# Binder edits against a hydroxymethyldihydropteridine diphosphokinase

The target is 2-amino-4-hydroxy-6-hydroxymethyldihydropteridine diphosphokinase from the Terrabacteria group.

Target sequence: MNSSAVCAYIGIGSNIGDREHHLLQSLVMLGCHPEIEVTGQSRIYETDPIGYVDQEPFLNMTAELATTLSPEHLLSYMLSVEQQLGRIRDIRWGPRTIDLDMLLYGSAQHHSDDLQLPHPRMLERAFVLVPLIELVSLRDPAMAEWLALHLEKLDRKEGVSLWKKI

Starting minibinder: MNVPWRGMTELELVFAYLDYARGLHAQLRERLAAVSPGDRRARAAIHADHRRDLAQLPREFLEIQAKWFRYQEELRRAQ

Folding the sequences together gives this model.
Amino acid sequence: MNSSAVCAYIGIGSNIGDREHHLLQSLVMLGCHPEIEVTGQSRIYETDPIGYVDQEPFLNMTAELATTLSPEHLLSYMLSVEQQLGRIRDIRWGPRTIDLDMLLYGSAQHHSDDLQLPHPRMLERAFVLVPLIELVSLRDPAMAEWLALHLEKLDRKEGVSLWKKI
Amino acid sequence: MNVPWRGMTELELVFAYLDYARGLHAQLRERLAAVSPGDRRARAAIHADHRRDLAQLPREFLEIQAKWFRYQEELRRAQ
């Protein structure tokens, strides 16, 4: 049953306003679609914006989904989630409230202007790899080890820490 | 859905919602497994039920979340 369901990984980030709320509301909205099941979520991590001192640090997390949507339809839904959360903030020229990135969609490789899979820069970013490895390690230890080797090579992994809210 | 939201953090509240949603998906899989793959009418009805359940769940949750936010604001003003 449901043999066409694919495991996908979505990166979620926010650096504006109530960052935790925006991440959590993204999970709610992703889970609303009848063809999307949120099967796991990572802890929340904070990223030091060393290169951009005039910005608040990002909070990042990863969601694991089971879905029967095509990569294109899933992307379209993700963009609608970003738009809906962005409309809560009436900022015409400012940064977005939330960023959703499709990191992996099963074993698919996709190379279009609108969608690239695997995500083209995920192996270069500790703030992507740290929460992603947390989830992948539960499902695919070999891939988690491979991702961890890439994380070990990064100079900047020190800027990602588990987020602690008081 | 019926949760003791007053004592929850926002994270706990959203995770309870996701757990409930996962339960609906599990029900879908169980119902489909109990019906012949060729029984298209029964399978279509099961999918329709699932879509209705998933459409109603966000409304219920948003009402709880609104109460939760109002309660947090009341606690903040009482300090």
């Amino acid at each position: 049953m449901n043999s066409s369901a694919v495991c996908a990984y979505i990166g979620i980030g926010s650096n504006i306003g109530d960052r935790e709320h925006h991440l959590l509301q993204s999970l709610v909205m992703l889970g609303c679609h009848p063809e999307i099941e949120v099967t796991g979520q990572s802890r929340i991590y904070e990223t030091d914006p060393i290169g951009y001192v005039d910005q608040e640090p990002f909070l990042n997390m990863t969601a694991e989904l089971a879905t029967t949507l095509s990569p294109e339809h899933l992307l379209s839904y993700m963009l609608s989630v970003e738009q809906q959360l962005g409309r809560i903030r009436d900022i015409r020229w400012g940064p977005r409230t939330i960023d959703l990135d499709m990191l992996l969609y099963g074993s698919a490789q996709h190379h279009s202007d609108d969608l690239q899979l695997p995500h083209p820069r995920m192996l270069e970013r500790a703030f992507v790899l740290v929460p992603l490895i947390e989830l992948v390690s539960l499902r695919d230890p070999a891939m988690a080890e491979w991702l961890a080797l890439h994380l070990e090579k990064l100079d900047r992994k020190e800027g990602v820490s588990l987020w602690k809210k008081i | 859905m019926n949760v003791p939201w007053r004592g929850m953090t926002e994270l706990e509240l959203v995770f309870a919602y996701l757990d409930y949603a996962r339960g609906l998906h599990a029900q879908l899989r169980e119902r489909l497994a109990a019906v012949s793959p060729g029984d298209r009418r029964a399978r279509a009805a099961i999918h329709a039920d699932h879509r209705r359940d998933l459409a109603q769940l966000p409304r219920e949750f948003l009402e709880i979340q609104a109460k939760w936010f109002r309660y947090q604001e009341e606690l903040r003003r009482a300090q």

All structures and binding effects described here are computed, not measured.

## Contacts around target Val28 and Pro34

What happens when the binder receives Leu18Asp and Leu54Tyr?

Prediction: The design scores far below the start, and both edits are dropped. Leu18 originally rests against target Leu27 and Val38, and Leu54 against target Pro34. The variant cannot be placed reliably, so its contacts are unknown. Burying a charged aspartate in a nonpolar patch may be costly, though the bulky tyrosine could also contribute.

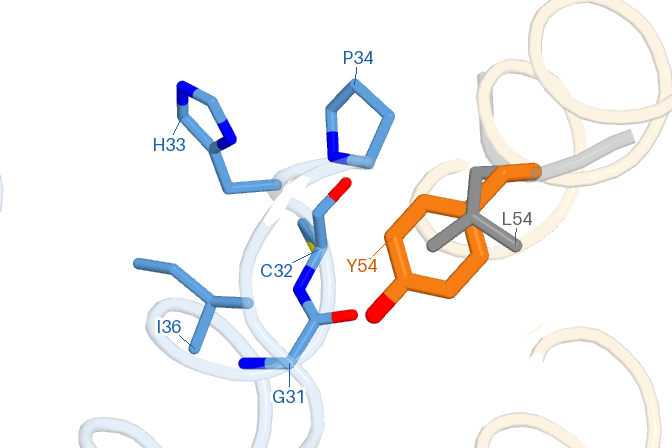
Leu54Tyr is overlaid on the earlier pose near target Cys32 and Pro34, with the old side chain gray, the new one orange and target residues blue. Throughout, dashed lines are the polar contacts of just the one model drawn; the text follows the consensus of the predictions, so the two can differ.

How does the starting binder respond to Tyr17Arg and His25Asn?

Prediction: Affinity is expected to be much lower, so the start is retained. Tyr17 lies against target Val28 and hydrogen-bonds to its backbone, while His25 bonds to the backbone of target Ile36 and touches Glu37. No dependable pose emerges after the edits. Arginine may be a poor substitute for a ring on this nonpolar surface.

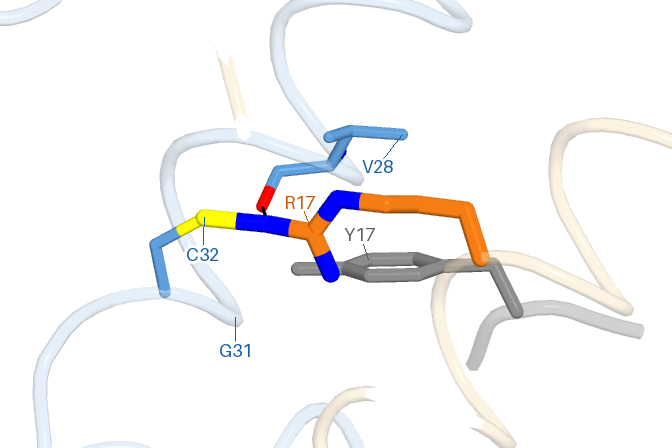
Tyr17Arg is shown beside target Val28, Gly31 and Cys32.

What follows from Tyr17Phe together with His50Phe?

Prediction: The pair is predicted to be helpful, and this becomes the best design so far. Phe17 gives up the backbone hydrogen bond to target Val28 but keeps the side-chain contact. Phe50 trades a bond to the backbone of target Pro34 for packing against that residue. Nonpolar contact may be worth more here than those bonds, although neither edit is tested alone.

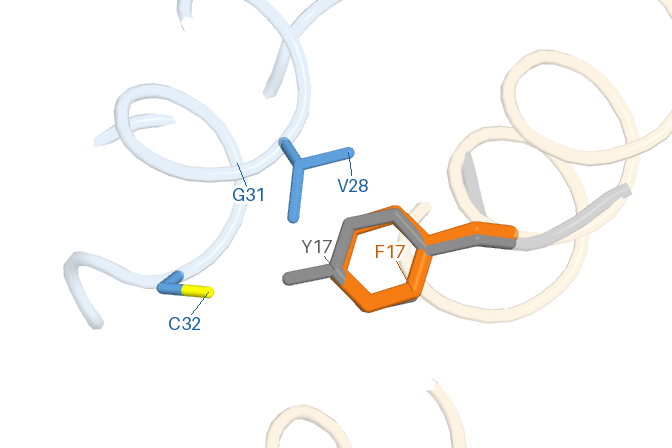
Tyr17Phe is shown with target Val28, Gly31 and Cys32.

What do Phe15Ala and His25Phe do to the best design so far?

Prediction: They are predicted to be harmless but bring no gain, and are not kept. Ala15 only grazes target Gln41, which Phe15 lies against. Phe25 loses histidine's backbone bond and instead contacts target Pro34, Ile36 and Glu37. The changes may offset each other, or both may be minor.

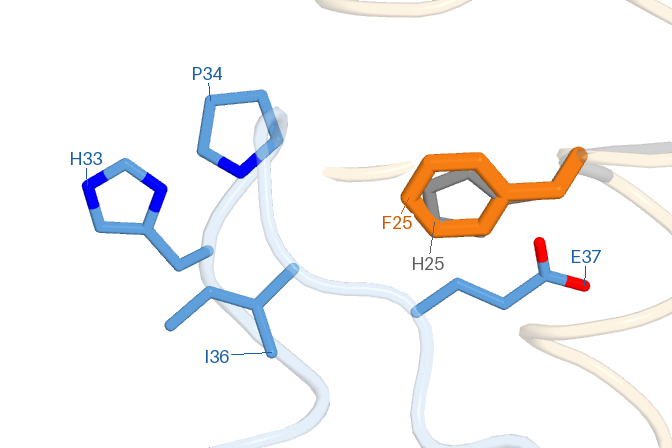
His25Phe is shown near target Pro34, Ile36 and Glu37.

## The binder's two helices

How does a design with Phe50Met and Phe61Pro in the second helix fare?

Prediction: It scores far below the best design so far and is set aside. Met50 loses the contact with target Pro34, and position 61 moves from target Val28 to His21. Despite some new contacts elsewhere, binder Gln65 loses its hydrogen bond to target Gln25. Proline lacks the backbone NH that a helix relies on, so distortion is a plausible cause.

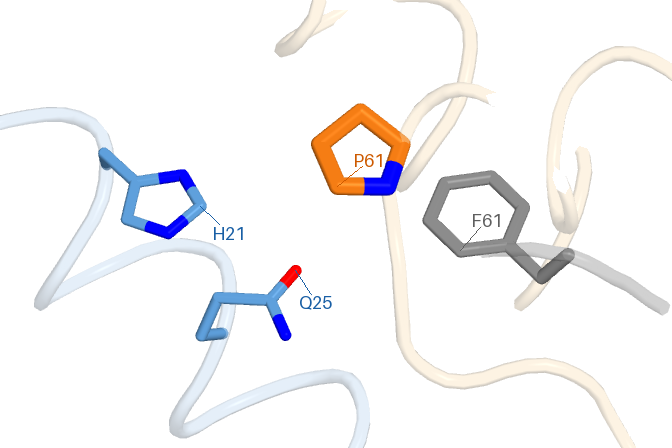
Phe61Pro is shown near target His21 and Gln25, with the old binder overlaid on the new pose.

What is the effect of Leu11Ala in the first helix and Pro58Phe in the second?

Prediction: Predicted affinity is higher, and both edits carry forward. Ala11 still touches target Leu24 and Ile166. Phe58 keeps proline's contact with target Cys32 and also reaches Val28. Binder Phe17 now extends to target Gly31 and Cys32, and binder Phe15 to target Leu24. The added ring may fill out the nonpolar interface, and removing proline may steady the helix.

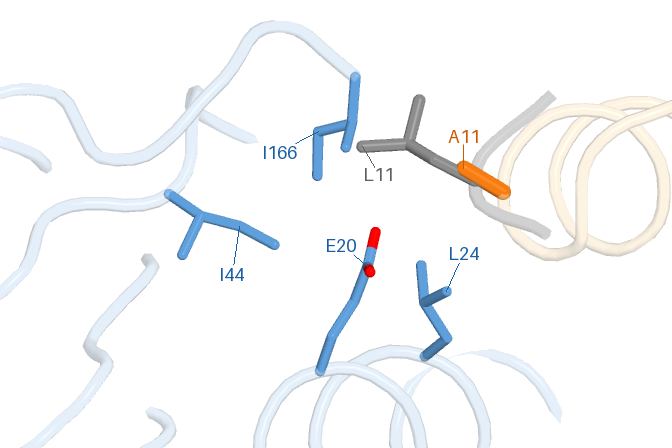
Leu11Ala is shown with target Leu24 and Ile166.

## The target's strands and helix face

What comes of Arg22Asn with His25Lys?

Prediction: The design scores level with the best design so far, which stays in place. Like arginine, Asn22 touches target Glu37 and bonds to the Val38 backbone. Lys25 keeps the bond to the target Ile36 backbone and adds those of Gly31 and His33. Binder Phe15 and Phe17 lose some packing, however, which may cancel any benefit.

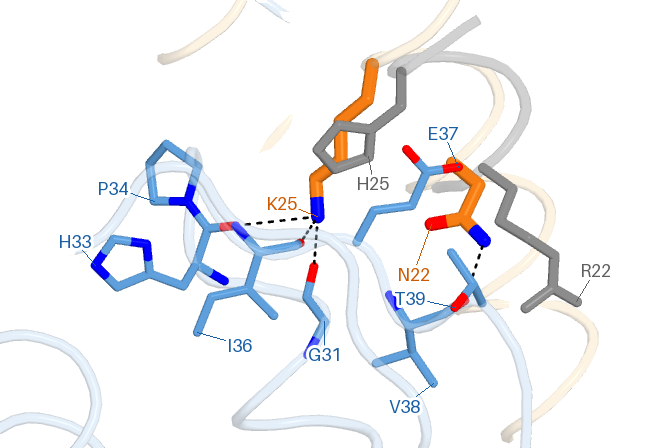
His25Lys and Arg22Asn are shown along target Gly31, His33, Ile36, Glu37 and Val38.

What if the binder takes Phe15Gly and Arg51Trp?

Prediction: These edits are expected to hurt badly and are discarded. The binder shifts, and Gly15 keeps none of phenylalanine's contacts with target Leu24, Gln41 and Ile166. Position 51 leaves target Pro34 for Gln25. Glycine may loosen the first helix, or tryptophan may favor a different placement.

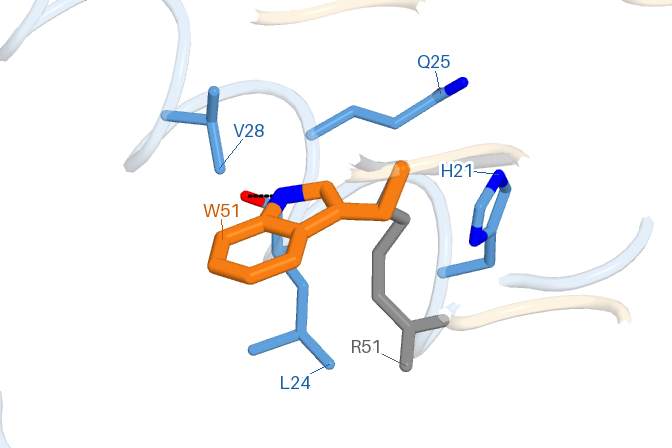
Arg51Trp is shown near target Gln25, with the old binder overlaid on the new pose.

Where do Ala11Leu and His25Asn leave the design?

Prediction: Predicted affinity is about unchanged, and neither edit is adopted. Leu11 touches target Leu24 but not Ile166, and Asn25 keeps target Glu37 while losing the Ile36 backbone bond. Since leucine can return at little apparent cost, Phe58 probably explains the gain seen with Leu11Ala. Likewise, tolerance of Asn25 points to Arg17 as the problem in that earlier pair, though the background differs.

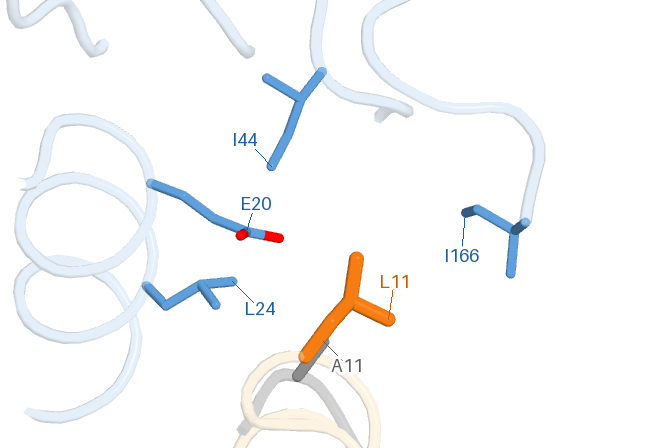
Ala11Leu is shown with target Leu24 and Ile166.

How do Glu10Met and Phe17Trp affect the binder?

Prediction: The pair is expected neither to help nor to hurt, and is not kept. Met10 loses glutamate's hydrogen bond to target His21 and only brushes His21 and Leu24, but also removes a negative charge near target Asp18. Trp17 covers the same target residues as phenylalanine: Val28, Gly31 and Cys32. That surface seems to accept a larger ring.

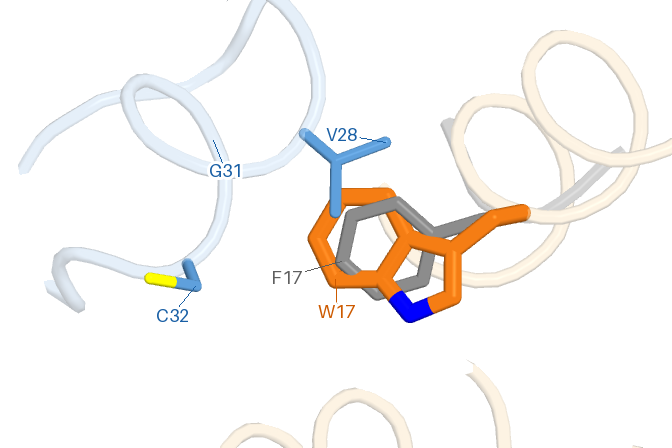
Phe17Trp is shown against target Val28, Gly31 and Cys32.

What results from combining Phe15Ala with Leu18Met?

Prediction: The combination is predicted to be very harmful and is dropped. The binder shifts, Ala15 has no lasting contact, and Met18 touches target Val28 instead of Leu27 and Val38. Ala15 is tolerated in an earlier design, so losing leucine's branched shape is the likelier cause, though the edits may compound each other.

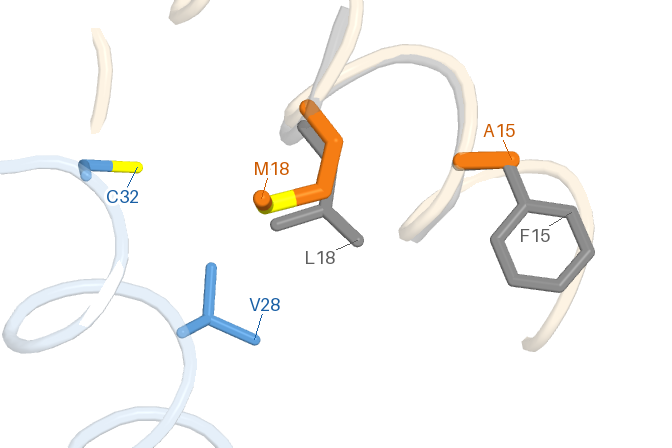
Leu18Met and Phe15Ala are shown with target Val28 and Cys32, with the old binder overlaid on the new pose.

What happens with Ala21Phe and Arg22Thr?

Prediction: The design scores far below the best design so far and goes no further. Ala21 sits at the edge of contact with target Gly31, and Arg22 bonds to the target Val38 backbone. The variant's placement is too uncertain to assign contacts. A ring at position 21 may crowd the target helix, or threonine may fail to reach the strand.

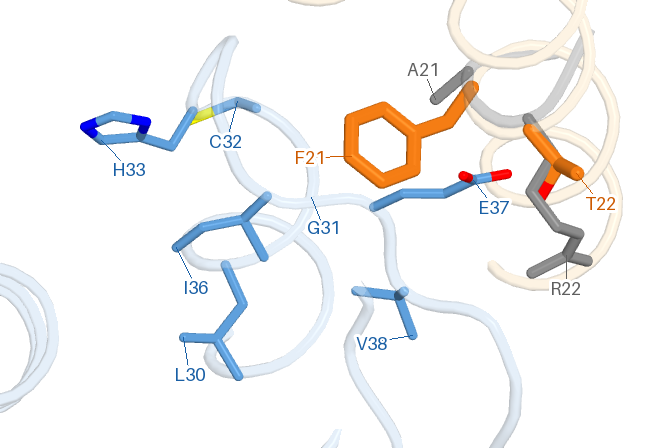
Ala21Phe and Arg22Thr are overlaid on the earlier pose near target Gly31, Glu37 and Val38.

## Around target Asp18, His21 and Leu27

What is the outcome of Glu10Arg with Phe15Met?

Prediction: The pair is predicted to be harmless, with no advantage, and is left out. Arg10 replaces the repulsion from target Asp18 with salt bridges to Asp18 and Glu20, but loses the His21 hydrogen bond. Met15 retains target Gln41 and loses Leu24 and Ile166. Exposed salt bridges may add little, or the lost packing may offset them.

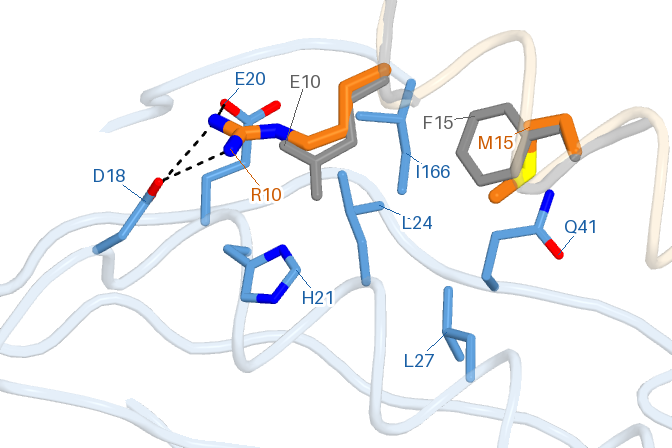
Glu10Arg and Phe15Met are shown with target Asp18, Glu20, His21, Leu24 and Gln41.

How does the binder fare with Glu10Gln and Phe50Tyr?

Prediction: It scores about the same, so the best design so far stands. Gln10 preserves the bond to target His21 without a negative charge near Asp18. Tyr50 stays against target Pro34 and adds a bond to its backbone. The contacts look favorable and do not explain the lack of gain.

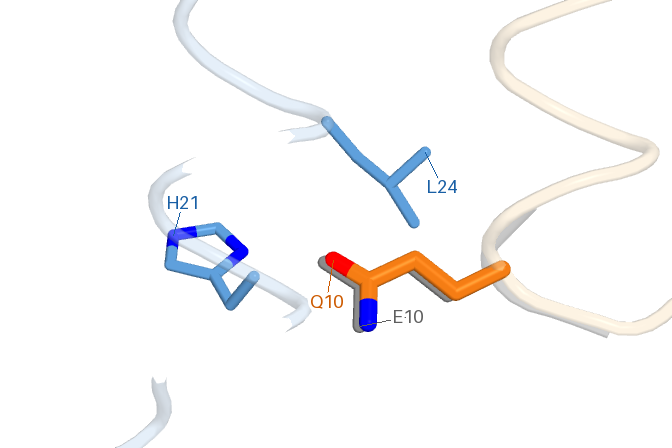
Glu10Gln is shown beside target His21 and Leu24.

What do Glu10Asp and Leu18Phe do?

Prediction: They are expected to hurt and are not adopted. Asp10 still bonds to target His21 and remains near the like-charged Asp18. Phe18 adds target Val28 to Leu27 and Val38, but binder Arg22 loses its hold on target Glu37 and the Val38 backbone. Position 10 tolerates varied side chains, so the ring is the likelier cause, perhaps by pushing the binder off the strand.

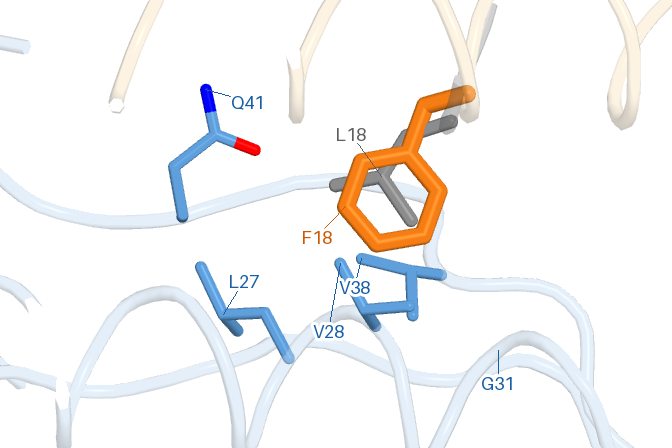
Leu18Phe is shown among target Leu27, Val28 and Val38.

## What this target wants

The best design overall carries Leu11Ala, Tyr17Phe, His50Phe and Pro58Phe. Its predicted affinity is much higher than the start's, and its interface is modelled with confidence.

Final sequence: MNVPWRGMTEAELVFAFLDYARGLHAQLRERLAAVSPGDRRARAAIHADFRRDLAQLFREFLEIQAKWFRYQEELRRAQ

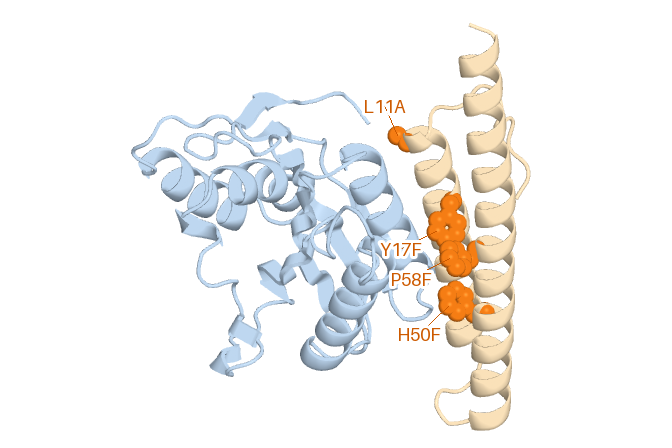
The final complex has the target in pale blue, the binder in pale orange and the side chains that differ from the start as orange spheres.

The predictions favor a nonpolar core. Binder Val14, Phe17, Phe58 and Phe61 surround target Val28, while Phe50 and Leu54 cover target Pro34. Phenylalanine or tryptophan suits position 17, and phenylalanine or tyrosine suits position 50. Leucine appears to fit best at 18, against target Leu27 and Val38: every design replacing it scores lower, though always with another edit present.

At the rim, the predictions favor a side chain at binder position 22 that can bond to the target Val38 backbone, such as arginine or asparagine. Binder Arg29 pairs with target Glu37 and binder Gln65 with target Gln25, but neither is tested. Binder positions 10, 11 and 25 accept varied residues, and extra polar bonds bring no clear predicted gain.

With the caveat that all edits come in pairs, the predictions argue against charge at binder positions 17 and 18, bulk at 21, tryptophan at 51, and helix-weakening residues such as Gly15 or Pro61.